The starting design was a 113-residue nanobody (VHH) set against a mostly helical face of the flagellar protein FliS from a Planctomycetaceae bacterium.

Target sequence: MSGLSAYQQVSTRQLTRIDLLVALYDTTLRSLKRGATLLIQSADEEFQQERLKATRLLLGLLSGIDPEYDEIAKNTYRLVIFALDQISEHSPRHWESAHEVISQLREGFHAIRAEANRLQATGEIPDIQAESNISLSVG

Starting nanobody: QVQLQESGGGLVQPGGSLRLSCAASGTGSLSELVGWYRQAPGKERELVASIFRNGKTNYAESVEGRFTISRDNVKNTLYLQMNSLKPEDTAMYYCRDFLTNSWGQGTQVTVSS

The two are predicted to dock like this:
């Protein structure tokens, strides 16, 4: 088996952690979309089950964030809280808003991590324009 | 599921202190994430503070340094210690369990001369 090396094993471990994070975001997004659909269909019992599932997924995302670490982490924490607030409403529009916010986080999480690593907790402020645009797109 | 009851609100002068409590009862317990919201007349409700089971906290900028959230996982109770109160803190305060989306009835805090 010539396909595995120390470098490949390290790269595989890094990709596995990234893949797991992407899978968690994708699972959350599927749940948020399904909840909106269930509200449109007036399927109340299924909706309540999906709300609980989506809530647990969002709490899982939130538990991995230390809002005291830097400004990017603080803003990400606030956006996941916003999503939790949105899905507490019995409204497809609110669930779609939560979906949009989490989608933006997913698309940007690699860029956010690279920027945070570059700053090395020196207090430098990353460009948060992408986070502000999330509010406009949900709105 | 968990049922939540707030207490400890009241009328206080600017600069004063209050301690809010939120008791969880019924067949459930406080979940992984709980917090305090407030709503002033004519305004949207806002998250004031939240706390994870492991003690990790988050605060709104408007209250940071003045308010302290805490929880007692044995007594199933959430607290908000509010110091250096300002008229802007006047609102109905609610506790929330984020997992079950359970809310208390609210307790009024009024800060006036």
């Amino acid at each position: 088996m010539s396909g595995l090396s120390a470098y490949q094993q390290v790269s595989t471990r890094q990709l596995t952690r990234i893949d797991l994070l992407v899978a968690l975001y994708d699972t959350t997004l599927r749940s948020l979309k399904r909840g909106a659909t269930l509200l449109i269909q007036s399927a109340d019992e299924e909706f309540q089950q999906e709300r609980l599932k989506a809530t647990r997924l969002l709490l899982g995302l939130l538990s991995g964030i230390d809002p005291e670490y830097d400004e990017i982490a603080k803003n990400t924490y606030r956006l996941v809280i916003f999503a939790l607030d949105q899905i507490s409403e019995h409204s497809p529009r609110h669930w779609e808003s939560a979906h949009e916010v989490i989608s933006q986080l997913r698309e940007g999480f690699h860029a956010i991590r690279a920027e945070a690593n570059r700053l090395q907790a020196t207090g430098e402020i990353p460009d948060i324009q992408a986070e502000s645009n999330i509010s406009l797109s949900v709105g | 599921q968990v049922q939540l009851q707030e207490s400890g609100g009241g009328l206080v002068q600017p600069g004063g202190s209050l301690r809010l409590s939120c008791a969880a009862s019924g067949t459930g317990s406080l979940s992984e994430l709980v917090g305090w919201y407030r709503q002033a007349p004519g305004k949207e409700r806002e998250l004031v503070a939240s706390i994870f089971r492991n003690g990790k906290t988050n605060y709104a900028e408007s209250v940071e340094g003045r308010f302290t959230i805490s929880r007692d996982n044995v007594k199933n109770t959430l607290y908000l210690q509010m110091n250096s109160l300002k008229p802007e803190d006047t609102a109905m305060y609610y506790c929330r369990d984020f997992l079950t989306n359970s809310w208390g009835q609210g307790t009024q805090v009024t800060v006036s001369s």

All structures here were modelled, so every effect on binding is a prediction rather than a measurement. Numbering runs sequentially along each chain and follows no antibody scheme.

The binder's L33, L47, F52, F98 and L99 covered a largely hydrophobic strip that included target L52, L59, L62, Y77, I81 and L84. Binder Y37 and R96 made polar contacts with target D85, while CDR2 reached toward the loop around target I65.

## Mutant 1: positions 31 and 58

The mutations were S to T at position 31 in CDR1 and N to G at position 58 in CDR2. S31 had no lasting target contact, and N58 rested against target Y77. Edited this way, the binder was predicted to bind more strongly, and it became the parent.

T31 still made no steady contact, G58 only grazed target P67 and Y77, and binder F52 lost its packing against Y77. These contacts don't explain the gain, and neither mutation was tested alone.

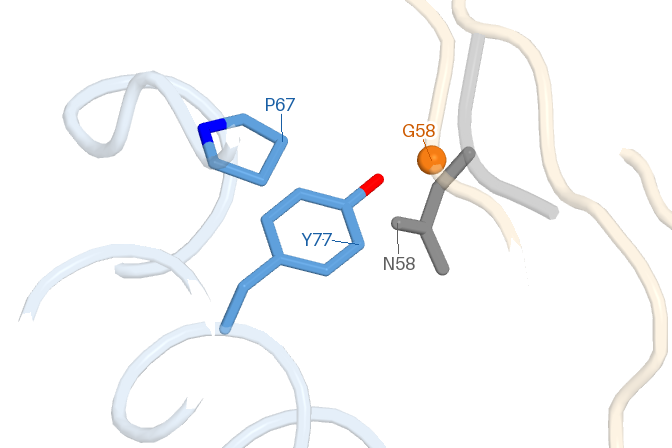
N to G at position 58, with the old side chain in gray, the new residue in orange and target P67 and Y77 in blue. These views use one predicted model apiece and draw its polar contacts as dashes; the discussion ignores those that don't recur across predictions.

## Mutant 2: position 57

Next came T to A at position 57, a CDR2 residue that just brushed target P67. The predicted outcome was no real change in binding, and the parent was kept.

A57 lightly touched target P67 and E68, and binder L99 came off target R56. The threonine probably contributed little at this edge.

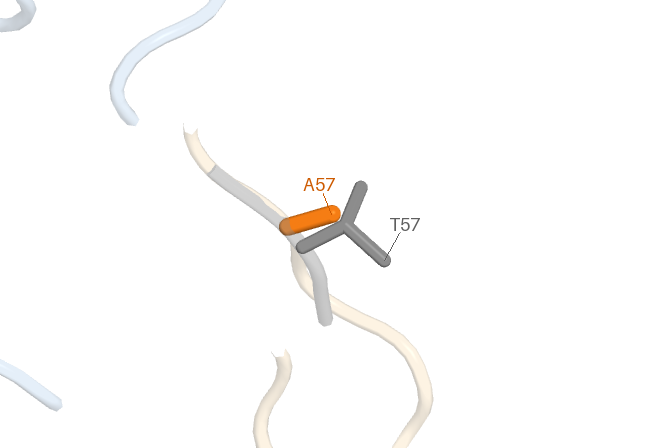
T to A at position 57, with no target residue near enough to draw.

## Mutant 3: position 101

This mutant carried N to E at position 101 in CDR3, where the asparagine had skimmed target R51 and S88. The mutation seemed to leave predicted affinity lower.

E101 lay against R51 and formed a salt bridge with it, and binder F52 regained target Y77. The contacts don't account for the loss, though exposed salt bridges often repay little of their desolvation cost.

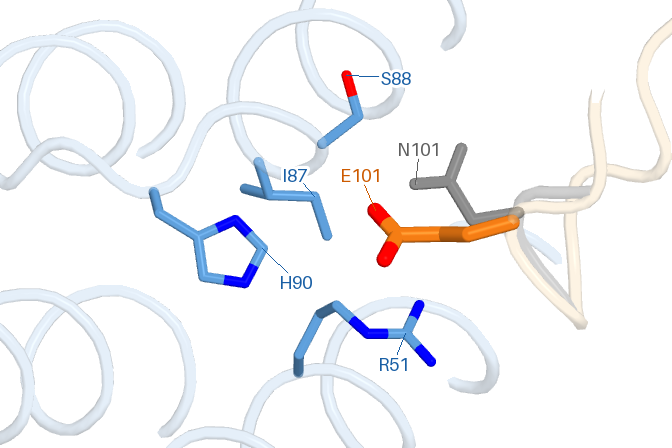
N to E at position 101, with target R51, I87, S88 and H90.

## Mutant 4: positions 56 and 101

K to T at position 56 was paired with N to T at position 101. K56, in CDR2, had leaned on target S63 and hydrogen-bonded to the backbone of S63 and I65, while N101 was peripheral. For this variant, the modelled interface bound far worse.

No reliable pose emerged. Threonine may be too short to reach that backbone, but the effects of the two mutations can't be separated.

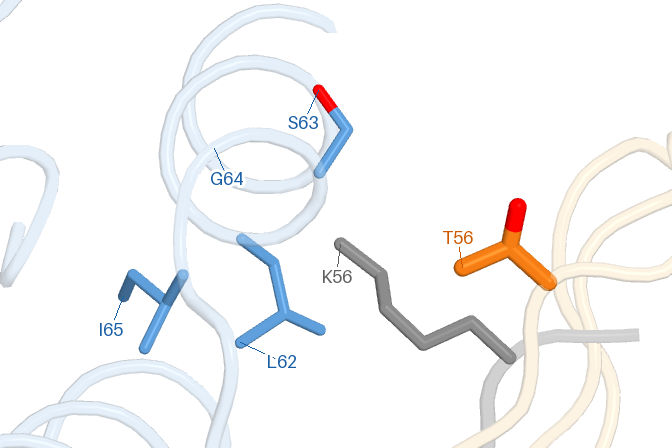
K to T at position 56, with target L62, S63, G64 and I65.

## Mutant 5: position 101

N to Q at position 101 lengthened the amide side chain near target R51 and S88. Under this mutation, computed affinity moved downward.

Q101 made only glancing contact with target T55 and S88. Binder L99 lost target L52, although binder E64 also moved clear of the like-charged target E68. Since glutamate fared worse too, the shorter asparagine may suit the shape of CDR3 better.

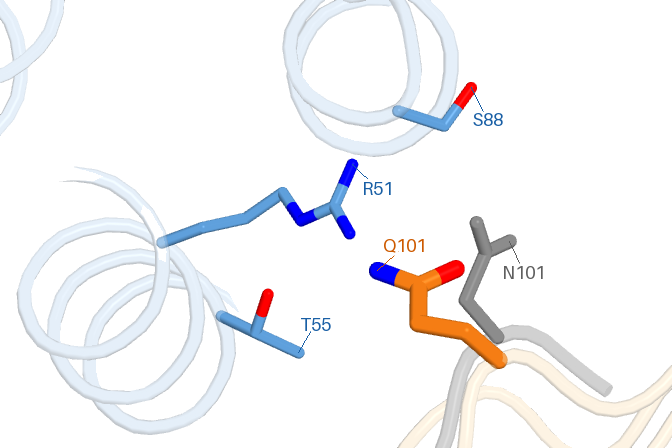
N to Q at position 101, with target R51, T55 and S88.

## Mutant 6: position 96

The mutation was R to Y at position 96, the CDR3 residue that formed a salt bridge with target D85. With this change, the binder was expected to bind far less strongly.

The pose shifted, and Y96 scarcely reached target S88. Tyrosine offers no positive charge to an aspartate, so the missing ion pair was the likely cause.

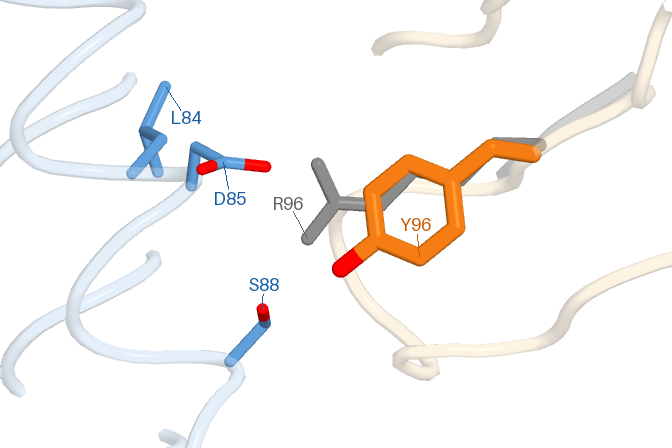
R to Y at position 96, with target L84, D85 and S88.

## Mutant 7: position 33

L to D at position 33 changed the CDR1 residue that sat against target L59. The result was a predicted loss of binding.

D33 still met L59. Binder F52 traded target S63 for L59, Y77 and I81, and binder K56 lost its backbone hydrogen bonds. A carboxylate is costly to bury against leucine, and accommodating it may have disturbed CDR2.

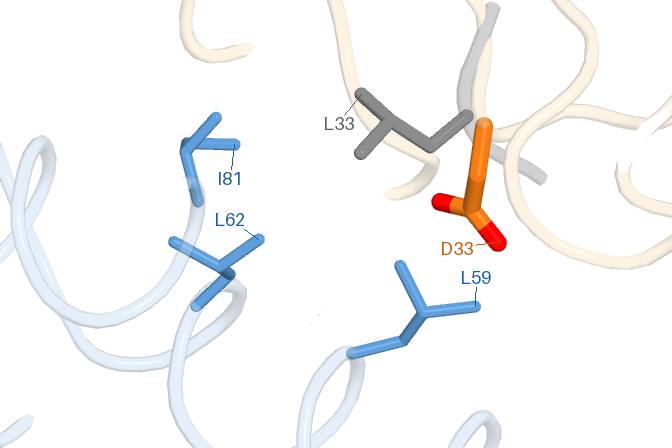
L to D at position 33, with target L59, L62 and I81.

## Mutant 8: position 99

This mutant had L to I at position 99 in CDR3, where leucine had nestled against target L52, R56 and L59. The swap appeared to leave modelled affinity much lower.

The binder could not be placed with confidence. Isoleucine matches leucine in size but branches at the beta carbon, next to the backbone, and this loop may not accommodate that shape.

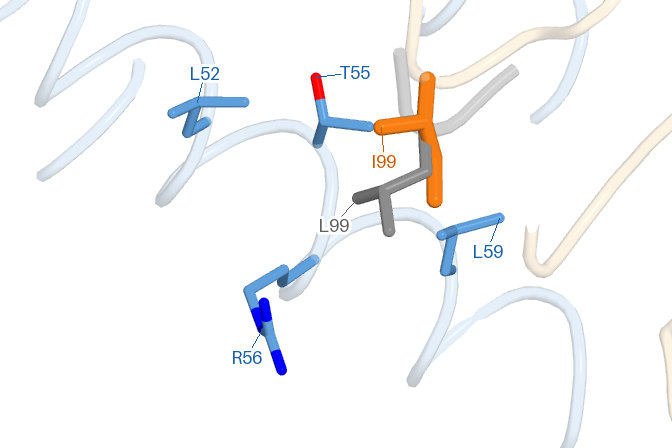
L to I at position 99, with target L52, T55, R56 and L59.

## Mutant 9: positions 52 and 98

F to L at position 52 in CDR2 came with F to M at position 98 in CDR3. F52 had covered target L62 and S63, and F98 target I81 and L84. This variant's interface was predicted to bind worse.

Both replacements touched the target only lightly. Binder L33 slid from target L59 to I81, and binder K56 picked up target P67 and Y77, while the binder's L47 packing and S50 hydrogen bond were lost. One or both rings probably filled space that the smaller side chains could not.

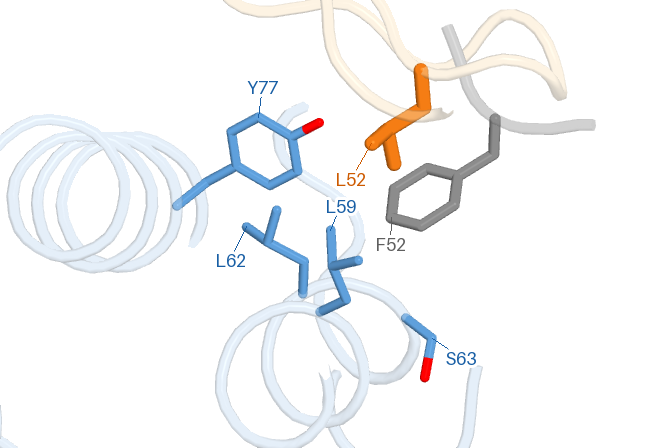
F to L at position 52, with target L59, L62, S63 and Y77.

## Mutant 10: position 96

R to L at position 96 put an aliphatic side chain in place of the charged partner of target D85. Predicted affinity moved sharply downward.

There was no dependable pose to inspect. Taken with the tyrosine result, this suggested that hydrophobic bulk could not replace arginine's charge and reach.

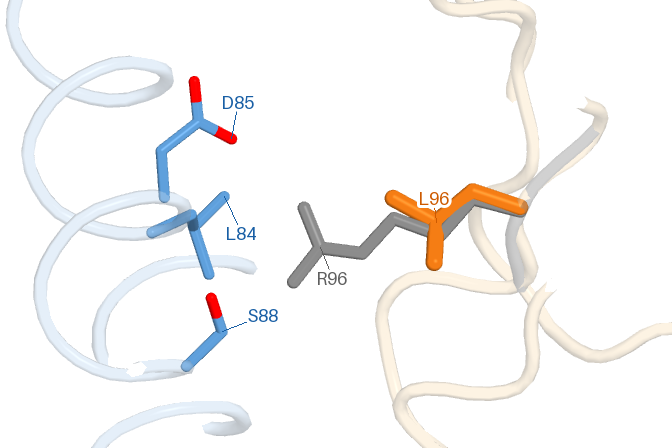
R to L at position 96, laid onto the parent's pose, with target L84, D85 and S88.

## Mutant 11: position 99

L to E at position 99 placed an acid where leucine had contacted target L52, R56 and L59. So edited, the binder was predicted to bind about as strongly, and the parent stayed.

E99 kept L59 and formed a salt bridge with R56, and binder F52 regained target Y77. The ion pair may have offset the packing lost at L52. Glutamate, like leucine, is unbranched at the beta carbon, which could explain why it was tolerated when isoleucine was not.

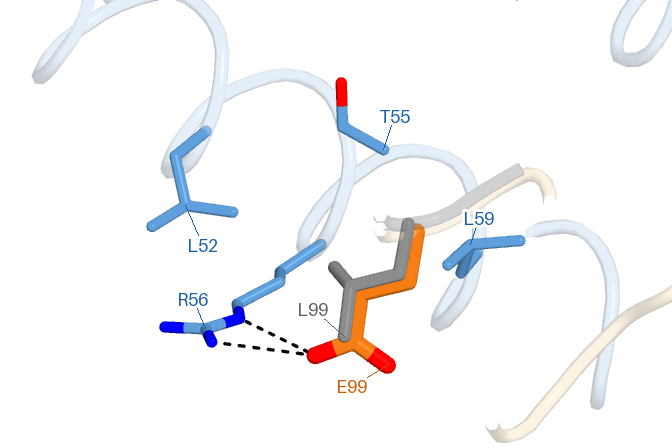
L to E at position 99, with target L52, T55, R56 and L59.

## Mutant 12: positions 50 and 52

Both mutations were in CDR2: S to A at position 50 and F to Y at position 52. S50 had hydrogen-bonded to target Y77, and F52 had lain over target L62 and S63. The computed outcome was a large loss of binding.

No trustworthy pose was found. Removing the serine hydroxyl, adding one to a packed ring, or both could have been responsible.

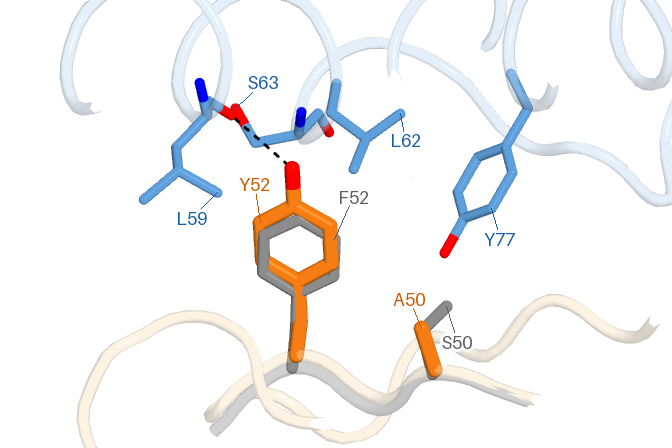
S to A at position 50 and F to Y at position 52, with target L59, L62, S63 and Y77.

## Mutant 13: position 50

S to Q at position 50 enlarged the hydrogen-bonding partner of target Y77. This seemed to leave expected affinity lower.

Q50 kept that bond and pressed against target I81, while binder F98 lost its own contact with I81. The longer side chain may have crowded out a better hydrophobic partner.

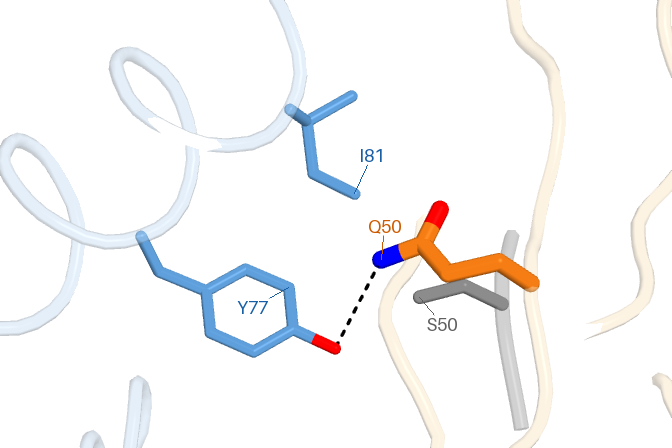
S to Q at position 50, with target Y77 and I81.

## Mutant 14: position 33

L to F at position 33 put a ring where leucine had met target L59. For this variant, the modelled interface bound better, and it became the parent, with T31 and G58 carried along.

F33 spanned target L59, L62 and I81, while binder F98 gave up I81 and binder L99 gave up L59. The broad ring probably covered this hydrophobic patch well enough to outweigh those losses, consistent with aspartate's poorer showing here.

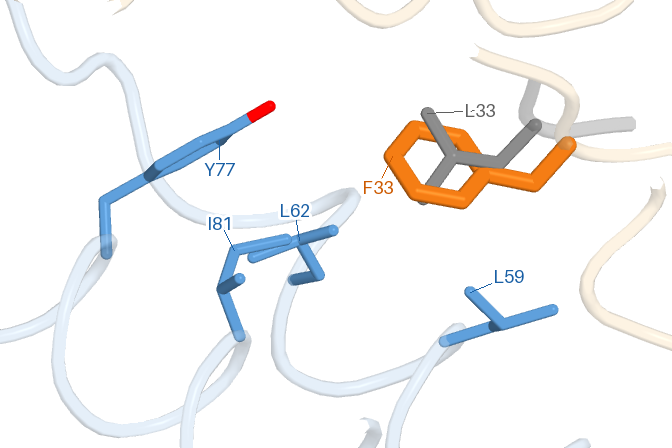
L to F at position 33, with target L59, L62, Y77 and I81.

## Mutant 15: positions 33 and 96

F to E at position 33 was combined with R to S at position 96. F33 had covered target L59, L62 and I81, and R96 had paired with target D85. Under these mutations, computed affinity fell steeply.

The complex had no convincing pose. Either mutation could have hurt, since an acid at position 33 and the removal of R96 had each been unfavorable before.

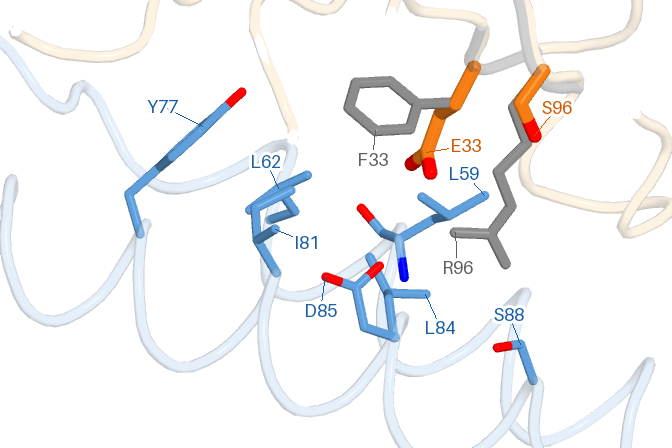
F to E at position 33 and R to S at position 96, laid onto the parent's pose, with target L59, L62, I81 and D85.

## Mutant 16: positions 33 and 99

F to L at position 33 restored the original residue, alongside L to V at position 99. F33 had occupied the patch around target L59, and L99 had rested on target L52, T55 and R56. With both changes, the binder was predicted to bind far less strongly.

L33 held only L59, and V99 hardly touched T55 and L59, though binder F98 recovered target I81. The reversion undid the earlier gain, and valine, beta-branched like isoleucine, probably added to the loss.

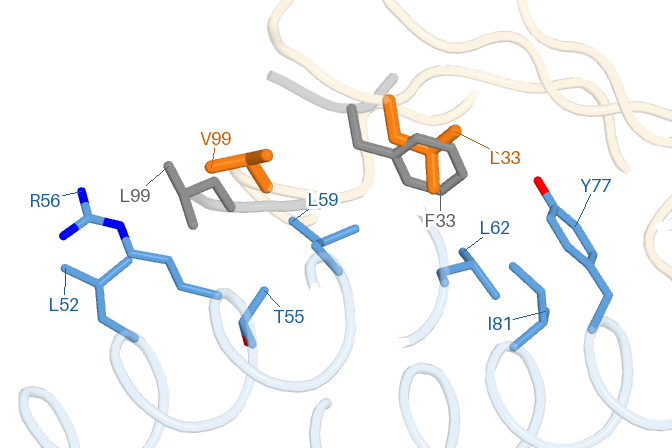
F to L at position 33 and L to V at position 99, with target L52, T55, R56, L59, L62 and I81.

## Mutant 17: position 98

F to P at position 98 replaced the ring lying against target L84. The outcome was a large predicted loss of binding.

The binder's placement was too uncertain to read contacts from. Proline removes the aromatic surface and constrains the backbone, so it may have distorted CDR3, which also carries R96 and L99.

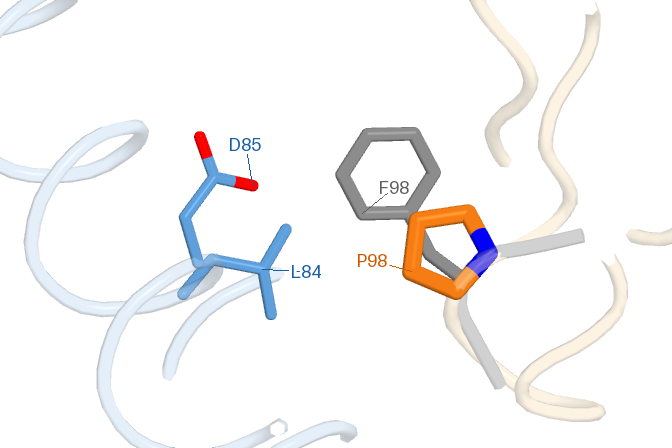
F to P at position 98, with target L84 and D85.

## Mutant 18: positions 52 and 56

This mutant joined F to Q at position 52 with K to S at position 56. F52 had contacted target L62 and S63, and K56 had bonded to the backbone of target S63 and I65. Together they appeared to leave predicted affinity far lower.

Q52 only brushed target L62, S63 and Y77, and S56 made no stable contact. Binder F33 shifted from target I81 to S63, binder F98 gained target L59 and I81, and binder L99 lost target L52 and T55. A looser hold by CDR2 probably let the interface rearrange, though neither mutation can be singled out.

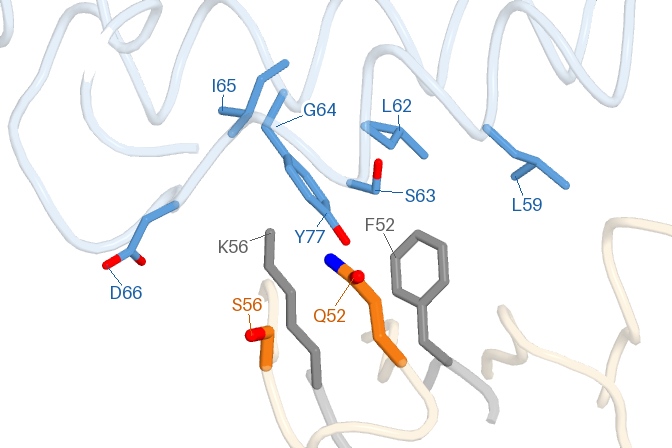
F to Q at position 52 and K to S at position 56, with target L62, S63, I65 and Y77.

## The final design and what FliS wants

The best design was mutant 14, carrying S to T at position 31, L to F at position 33 and N to G at position 58. It was predicted to bind far better than the start, with a confidently modelled interface.

Final nanobody: QVQLQESGGGLVQPGGSLRLSCAASGTGSLTEFVGWYRQAPGKERELVASIFRNGKTGYAESVEGRFTISRDNVKNTLYLQMNSLKPEDTAMYYCRDFLTNSWGQGTQVTVSS

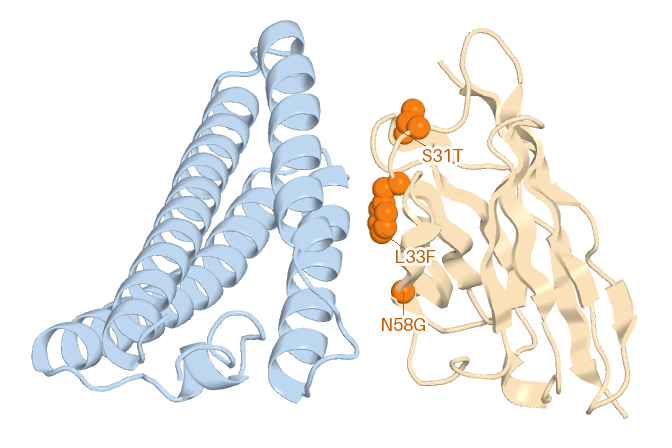
The whole final complex, with the target in pale blue, the binder in pale orange and the side chains that differ from the start as orange spheres.

The predictions favor a hydrophobic center with specific polar contacts around it. Binder position 33 does best with a large nonpolar ring over target L59, L62 and I81. Phenylalanines at binder positions 52 and 98 flank it, meeting target L62 and L84, although the evidence for them comes from paired mutations and a proline. Position 99 suits leucine, and tolerates glutamate facing target R56.

Among the polar contacts, the clearest preference is for binder R96 opposite target D85. The predictions also favor a small hydrogen-bonding serine at position 50 for target Y77, asparagine at position 101 and, on paired evidence only, a lysine at position 56 that reaches the target backbone at S63 and I65. Framework residues Y37, L47 and E61 met target D85, I81 and R78 respectively in the final model, but were never mutated.

The things to avoid are acids at position 33, uncharged replacements for R96, proline at position 98 and beta-branched side chains at position 99. An added contact is not sufficient reason to keep a mutation: E101 and Q50 each gained contacts, and both lowered predicted binding.